# Fitting a helical minibinder to a Spirosomataceae cytochrome c

This site mixes two kinds of chemistry. Leucine, methionine, valine and phenylalanine side chains offer nonpolar surface to bury, but they lie among glutamates, which are costly to take out of water without a polar partner. A binder has to accommodate both.

The target is a Spirosomataceae protein of the mono- and diheme cytochrome c family: MKSKLLIVLSVFLTTSCMNSEEMTYEKYLVNGEMLYFQKCSNCHGEDGNGLQNLYPPLRDADYFDNLDKVICIIKNGASGEMVVNGKSYNQAMPANPKLYDLDIAQLTTWMYAEFHGQKKFVSADSVKDKLLRCAN

The starting design is an 84-residue minibinder, with two helices joined by a loop: PSRRELIRIVQQLQKAVQKRQIAQIQVYQELLKKLQQMKKKAKSKKTRKRLEKRQRRIAGKLGKAIKRFMITKIIFAIIILILS

The two are predicted to dock like this:
């Protein structure tokens, strides 16, 4: 009788904790989209299609197969010739030194979902580790 | 443990559970605010429609979170009534 009440309360508590992962993913999607519009969309477009020969697409872009490279490009920028989906681009991309681990995690989580149809949670800790290994 | 001690324990549990539920509600409210800000700035109809779809989904999650808060309040009120 009182032990059954404790069991019901215990089950109730454990089910309440399971919603936190879903909420974190939603936070990452909303925050990531906001950061994209603030920092990225002027060049890459609201739809991520880029601009002809100047700015490469992010939507369906082949280099998104390599998350480590994407993270490093977001932080450190890129220069020189880059081939995206078989098309050459030579416009430098500036670095973003004030985008930190959580910012980049939220940006990439949203870009994989929106631009690549992939439910991919990119954690801030994983971004921290990958940023330490970016090539100079 | 006495009835008064058991009631006190249940009330402390209710306070902790509902504090967490309020925090969840506040997160969803903040996300809806951010979505509205982005929708006002959106340049294309595609982007506005995408943001509206996410708004509806988050609003649904907010509604469920508020319902859980109200149901939890009722459940704890019944438990405390039975114990008293």

Every binding verdict here is computed from predicted structures, with nothing measured. Each trial modifies the best design so far, called the parent sequence. Target residues are labelled as such, and all others belong to the binder.

## 1. Arg57→Lys

With Arg57→Lys in place, predicted binding is about the same as for the parent sequence. Arg57, on the second helix, forms a salt bridge with target Glu26, and lysine keeps it while also resting against that residue. Nearby, Arg54 switches its bridge from target Glu33 to target Glu26. Either cation seems to serve, and the replacement is not kept.

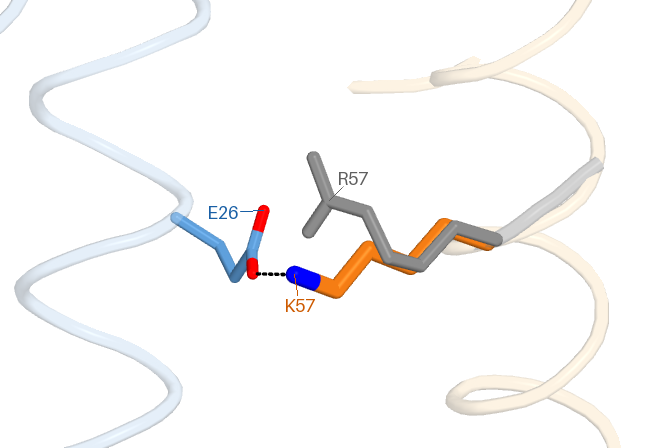
Arg57→Lys beside target Glu26, with the old side chain in gray, the new one in orange and the target in blue. The close-ups each come from a single predicted structure, whose polar contacts are dashed; the text follows the consensus of the predictions, so the two can differ.

## 2. Leu31→Phe/Ala42→Leu/Ile58→Leu

There is reason to expect that Leu31→Phe/Ala42→Leu/Ile58→Leu weakens binding. On the first helix, Phe31 meets target Glu26, Lys27 and Val30 as leucine does, and on the second, Leu58 still touches target Glu26. In the loop, Leu42 reaches target Phe37 and Glu46, but Lys43 loses its packing against that glutamate and Ser44 loses a hydrogen bond to it. Altered shape or a disturbed loop could be responsible, and the set is dropped.

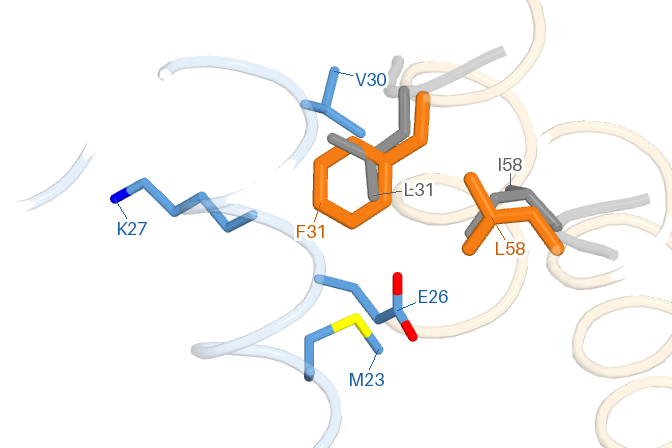
Leu31→Phe/Ile58→Leu near target Met23, Glu26, Lys27 and Val30.

## 3. Arg20→Phe/Leu51→Asn/Arg54→Tyr

Computationally, the binder carrying Arg20→Phe/Leu51→Asn/Arg54→Tyr binds comparably to the parent sequence. Tyr54 gives up the salt bridge to target Glu33, instead lying against target Leu29 and Val30 and hydrogen-bonding to the valine's backbone. On the first helix, Phe20 finds target Ser16, while position 51, marginal already, has no lasting partner. Gains and losses may cancel, and nothing is carried forward.

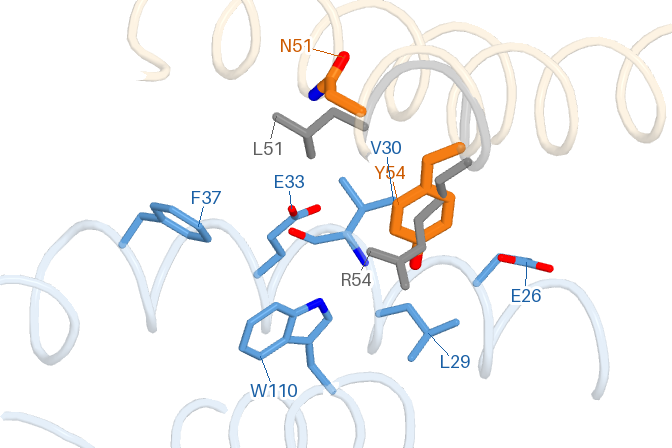
Leu51→Asn/Arg54→Tyr with target residues including Leu29, Val30 and Glu33.

## 4. Ala42→Thr/Ile58→Ala/Lys61→Phe

The model suggests that Ala42→Thr/Ile58→Ala/Lys61→Phe leaves affinity lower than before. The short Ala58 no longer reaches target Glu26. A turn along the helix, Phe61 still covers target Glu22 and Glu26 but cannot form lysine's salt bridge to the former. Thr42 hydrogen-bonds to target Glu46, while Lys43 loses its hold there. With several losses at once, the cause is unresolved, and the parent sequence stays.

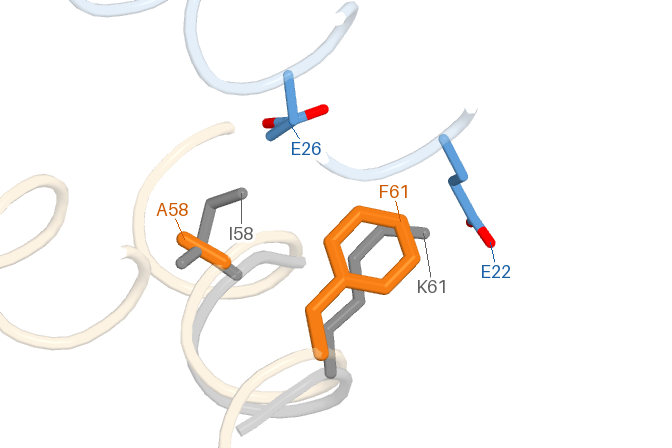
Ile58→Ala/Lys61→Phe opposite target Glu22 and Glu26.

## 5. Ala42→Arg

For this binder, Ala42→Arg is predicted to be binding-neutral. Alanine only grazes target Glu46, whereas arginine forms a salt bridge with it and lies against target Phe37. However, the backbones of Lys43 and Ser44 lose their hydrogen bonds to the same glutamate. The new bridge appears merely to displace existing bonds, and it is not kept.

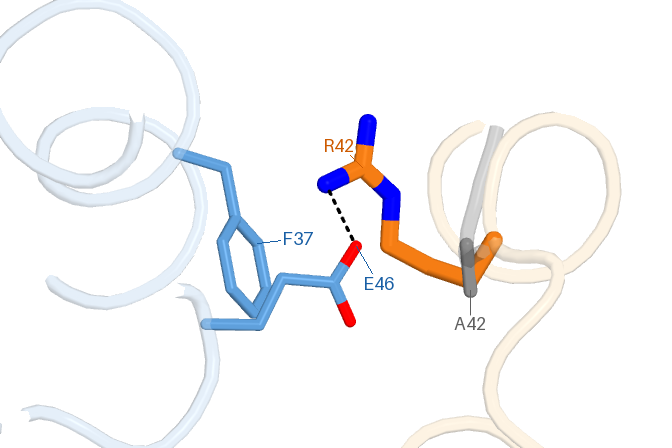
Ala42→Arg beside target Phe37 and Glu46.

## 6. Lys34→Arg/Lys46→Arg/Ile58→Met

With Lys34→Arg/Lys46→Arg/Ile58→Met in place, modelled binding is weaker than for the parent sequence. Arg34, on the first helix, keeps the hydrogen bond to target Asn31 and contact with target Met34 but leaves target Val30. Arg46 comes close to target Arg59, where the like charges may repel, and Met58 still meets target Glu26. Conservative-looking replacements can thus be costly together, and these are discarded.

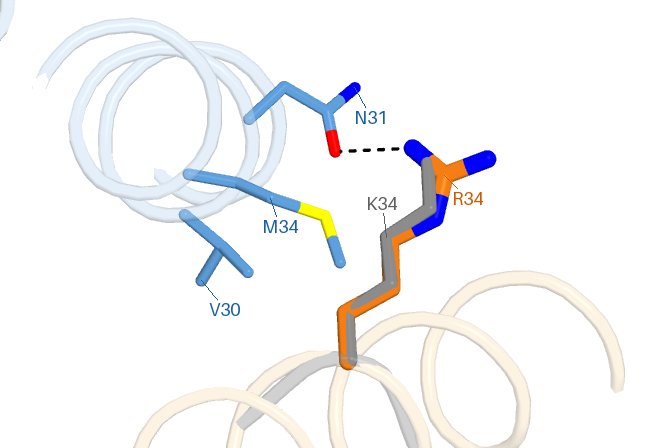
Lys34→Arg near target Val30, Asn31 and Met34.

## 7. Lys61→Leu

There is reason to expect that Lys61→Leu makes binding stronger. Leucine gives up lysine's packing and salt bridge with target Glu22 but stays against target Glu26. Arg57 now also rests on that glutamate, although Leu31 leaves it, and Arg68 reaches target Asn19.

A plausible reading is that an exposed salt bridge is worth little in competition with water, while leucine favors a helix and can cover the nonpolar carbons of a glutamate side chain. This variant becomes the parent sequence.

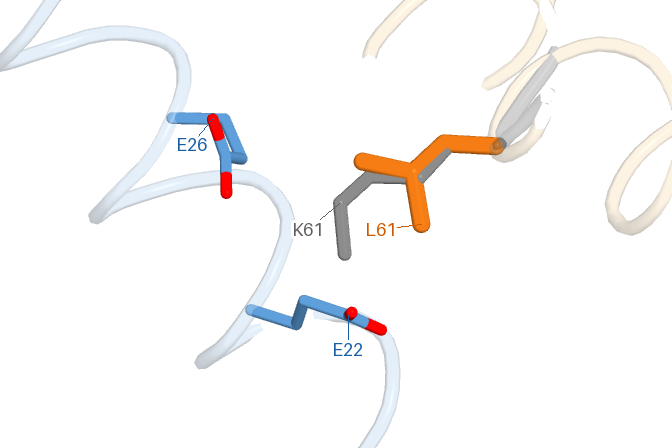
Lys61→Leu opposite target Glu22 and Glu26.

## 8. Leu61→Glu

Computationally, the binder carrying Leu61→Glu binds less favorably than the parent sequence. Glu61 holds no stable contact, Ile58 comes away from target Glu26, and Arg68 leaves target Asn19. A carboxylate facing target Glu22 and Glu26 is probably repelled, so Leu61 stays.

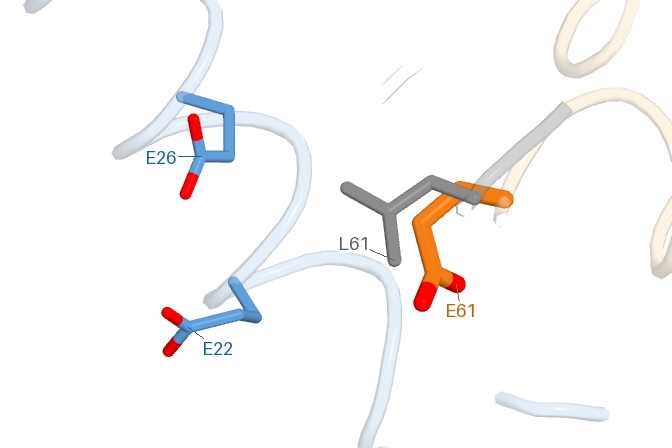
Leu61→Glu with target Glu22 and Glu26.

## 9. Lys64→Arg

The model suggests that Lys64→Arg leaves affinity where it was. Lys64, on the second helix, has no regular partner, while arginine forms a salt bridge with target Glu22. This fits the idea from trial 7 that pairing with this glutamate contributes little. The parent sequence is unchanged.

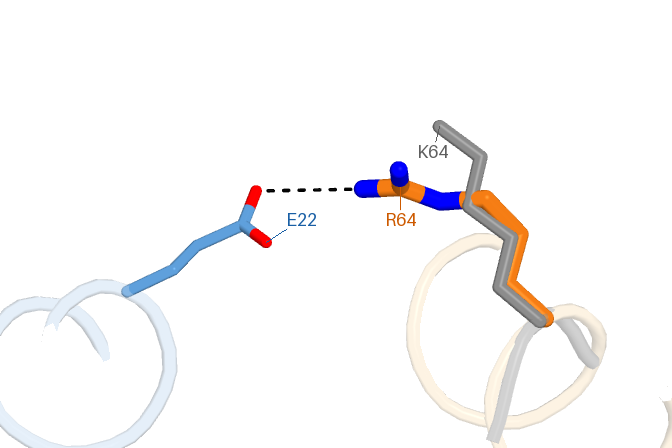
Lys64→Arg beside target Glu22.

## 10. Leu31→Asn/Lys43→Arg/Arg50→Tyr

For this binder, Leu31→Asn/Lys43→Arg/Arg50→Tyr is predicted to hinder binding severely. The variant cannot be placed reliably on the target, so only the old contacts offer clues. Leu31 covers target Lys27 and Val30, and the Lys43 backbone bonds to target Glu46. Arg50, early in the second helix, bridges target Glu33, Asp47 and Glu114. Losing both a nonpolar contact and a well-paired charge could explain the result, and the set is rejected.

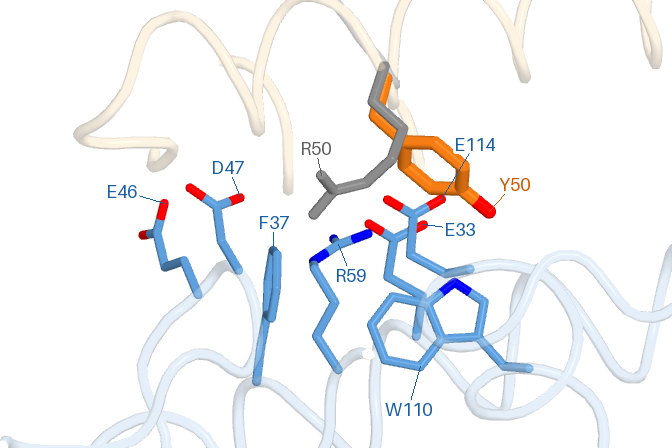
Arg50→Tyr, overlaid on the parent's pose, near target Glu33, Asp47, Arg59 and Glu114.

## 11. Pro1→Met

With Pro1→Met in place, computed binding is essentially unchanged. Neither residue at the binder's amino terminus makes lasting contact with the target, so the added nonpolar side chain presumably has nothing to cover. Pro1 remains.

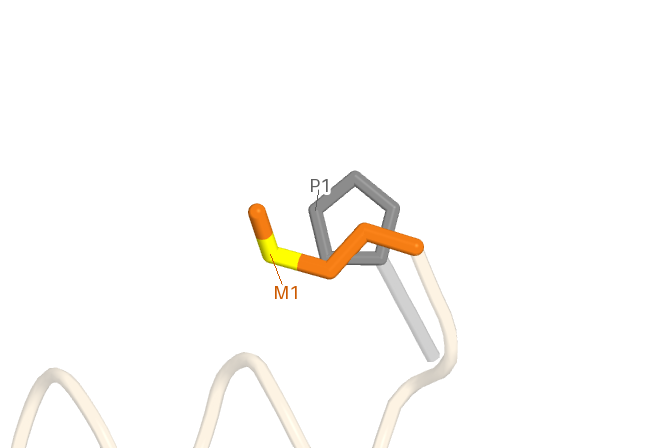
Pro1→Met, with no target residue close enough to draw.

## 12. Arg50→Tyr

There is reason to expect that Arg50→Tyr alone makes binding far weaker. The salt bridges to target Glu33, Asp47 and Glu114 disappear, and tyrosine only brushes the last of these. Arginine's broad, charged guanidinium group seems well suited to this acidic cluster, even with target Arg59 nearby. The replacement could account for much of trial 10, though that does not clear the other two made there. Arg50 stays.

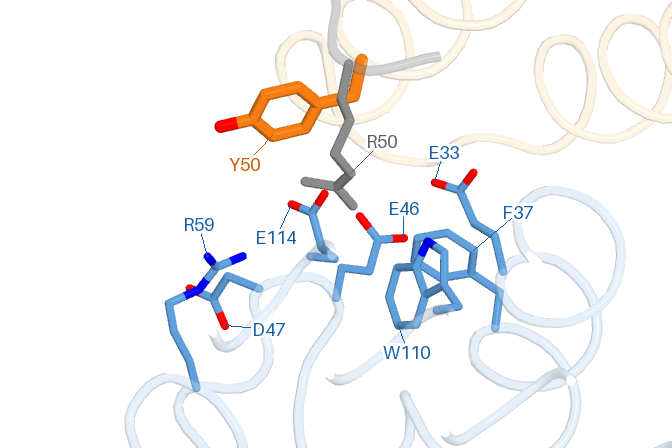
Arg50→Tyr among target residues including Glu33, Asp47, Arg59 and Glu114.

## 13. Tyr28→Asp/Arg54→Lys/Arg57→Ile

Computationally, the binder carrying Tyr28→Asp/Arg54→Lys/Arg57→Ile binds far less favorably than the parent sequence. No trustworthy arrangement of the complex emerges. In the parent, Tyr28 on the first helix covers target Met23, Arg54 engages target Val30 and Glu33, and Arg57 bridges target Glu22 and Glu26. Aspartate is probably a poor neighbor for methionine, and the set reduces net positive charge against an acidic surface. These effects cannot be separated, and all three replacements are dropped.

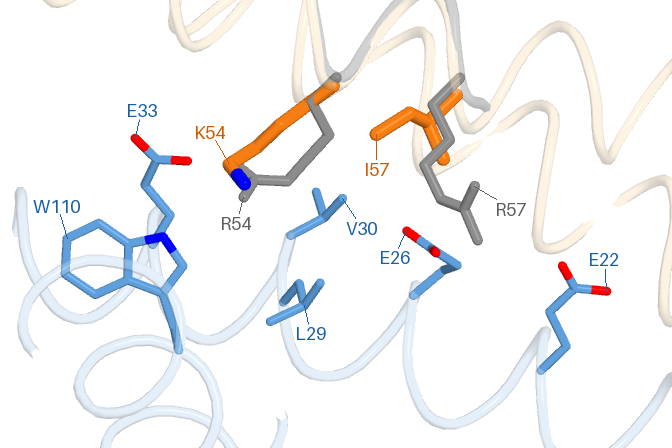
Arg54→Lys/Arg57→Ile, overlaid on the parent's pose, near target Glu22, Glu26, Val30 and Glu33.

## 14. Gln24→His/Gln37→Trp/Arg57→Ser

The model suggests that Gln24→His/Gln37→Trp/Arg57→Ser leaves affinity about where it was. On the first helix, His24 keeps contact with target Met23, extends to target Asn19 and hydrogen-bonds to target Ser20. Trp37 rests on target Met34, which glutamine hardly reaches, while Ser57 loses arginine's salt bridges. Either the gains offset that loss or the bridges matter little. The parent sequence stands.

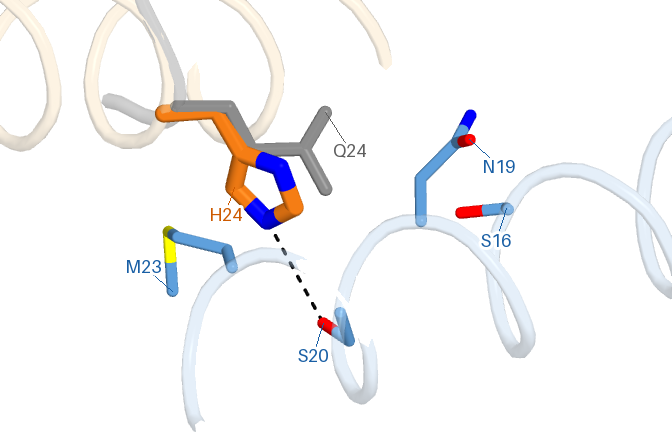
Gln24→His near target Ser16, Asn19, Ser20 and Met23.

## 15. Leu31→Arg/Lys46→Asn/Phe76→Met

For this binder, Leu31→Arg/Lys46→Asn/Phe76→Met is expected to hinder binding greatly. The predicted complex is too uncertain for its contacts to be read. In the parent, Lys46 and Phe76 only skim target Asp47 and Phe12, respectively, whereas Leu31 sits against target Lys27 and Val30. A cation beside that lysine and valine is the likeliest culprit, though it is not tested alone. Nothing is kept.

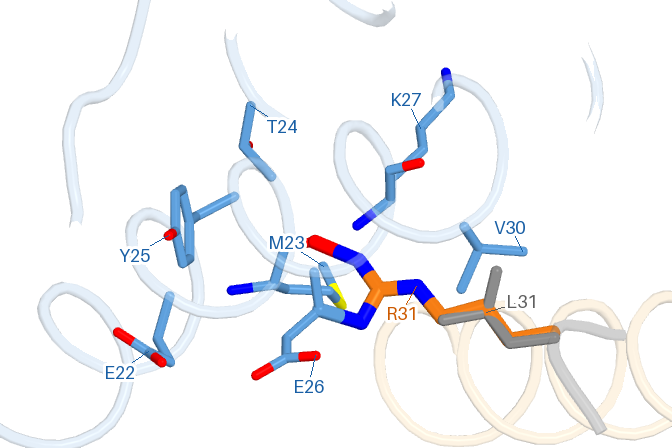
Leu31→Arg with target residues including Met23, Glu26, Lys27 and Val30.

## 16. Ala42→Arg

With Ala42→Arg in place, now alongside Leu61, predicted binding is about the same as for the parent sequence. Arginine again reaches target Phe37 and bridges target Glu46, while Lys43 and Ser44 lose hydrogen bonds to that glutamate. As in trial 5, this looks like an even exchange, and Ala42 remains.

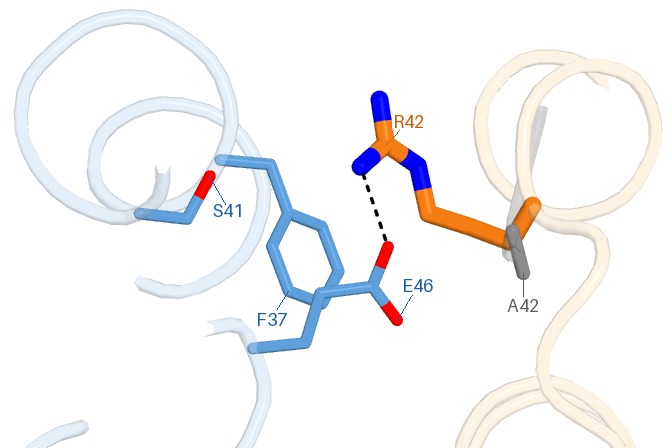
Ala42→Arg near target Phe37, Ser41 and Glu46.

## 17. Arg20→Asn/Gln24→Ile/Lys64→Arg

There is reason to expect that Arg20→Asn/Gln24→Ile/Lys64→Arg strengthens binding. Asn20 hydrogen-bonds to target Ser20, which arginine only grazes, and Ile24 adds target Asn19 to the existing contact with target Met23. Toward the amino terminus, Leu6 and Leu13 settle against target Leu5 and Leu13. Meanwhile, Arg54 and Arg57 lose their bridges to target Glu33 and Glu22, respectively.

Arg64 has no stable partner here and is neutral alone in trial 9, so a closer fit of the first helix is the likelier explanation. The credit cannot be divided between positions 20 and 24. All three replacements enter the parent sequence.

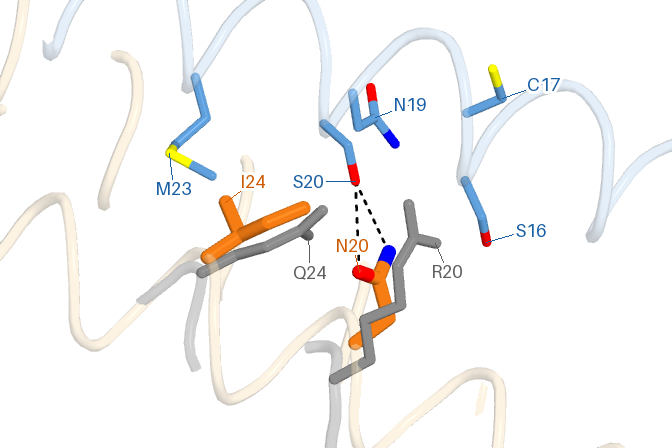
Arg20→Asn/Gln24→Ile near target Ser16, Asn19, Ser20 and Met23.

## 18. Leu31→Met/Ala42→Pro/Arg57→Asn

Computationally, the binder carrying Leu31→Met/Ala42→Pro/Arg57→Asn binds much less favorably than the parent sequence. Met31 keeps leucine's partners and adds target Glu26, Pro42 stays marginal, and Asn57 exchanges the salt bridge to target Glu26 for a hydrogen bond. Farther off, Leu6, Asn20 and Ile24 lose the contacts gained in trial 17. Proline might distort the loop and shift the first helix, but the local contacts do not explain so large a drop. The set is discarded.

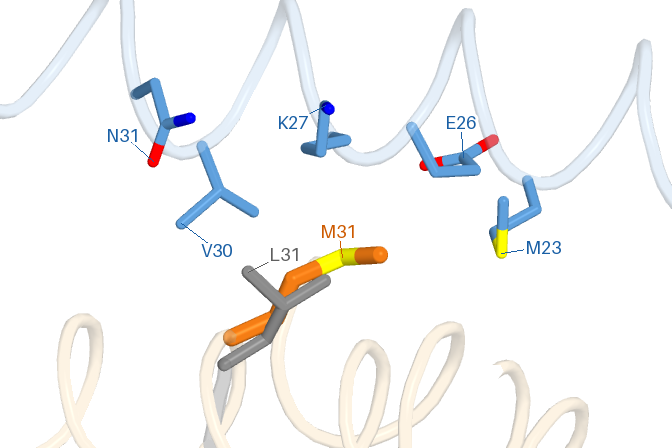
Leu31→Met among target Met23, Glu26, Lys27, Val30 and Asn31.

## The resulting design

The best design overall comes from trial 17 and carries Arg20→Asn/Gln24→Ile/Lys61→Leu/Lys64→Arg. It is predicted to bind far better than the starting design, and its interface is modelled with confidence.

Its sequence is: PSRRELIRIVQQLQKAVQKNQIAIIQVYQELLKKLQQMKKKAKSKKTRKRLEKRQRRIAGLLGRAIKRFMITKIIFAIIILILS

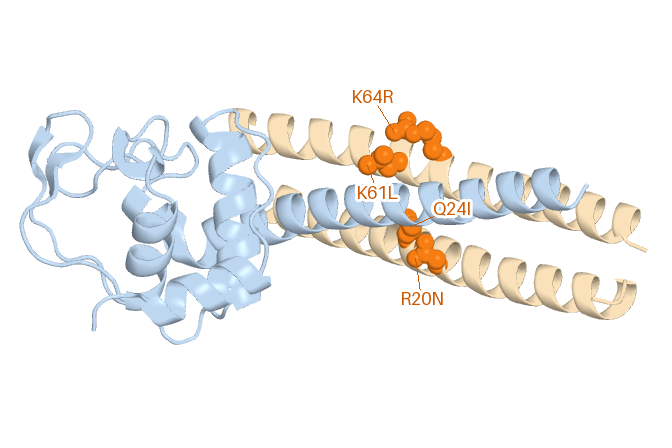
The final complex, with the target in pale blue, the binder in pale orange and side chains that differ from the start as orange spheres.

## What this target wants from a binder

The predictions favor a long, largely nonpolar face with positive charge at selected points. The clearest charged anchor is Arg50, paired with target Glu33 and Glu114, where tyrosine alone causes a large predicted loss. Salt bridges to target Glu22 seem dispensable. Position 61 does better with leucine against target Glu26 than with lysine or glutamate.

Along the first helix, the favored design lays Leu6 and Leu13 on the target's leucines, and Ile24, Val27, Tyr28, Leu31, Leu35 and Met38 along the stretch from target Met23 to Met34. It combines that packing with a short hydrogen-bonding side chain, Asn20, opposite target Ser20. On the second helix, Thr72, Ile75 and Phe76 cover target Phe12. Around the loop, the Lys43 backbone, Ser44 and Thr47 already bond to target Glu46, and arginine at position 42 adds no predicted benefit.

The predictions argue against removing the charge at position 50 or placing an acid at position 61. Leu31 and Ile58 are also best retained: every variant that alters either fares worse, although neither is changed alone.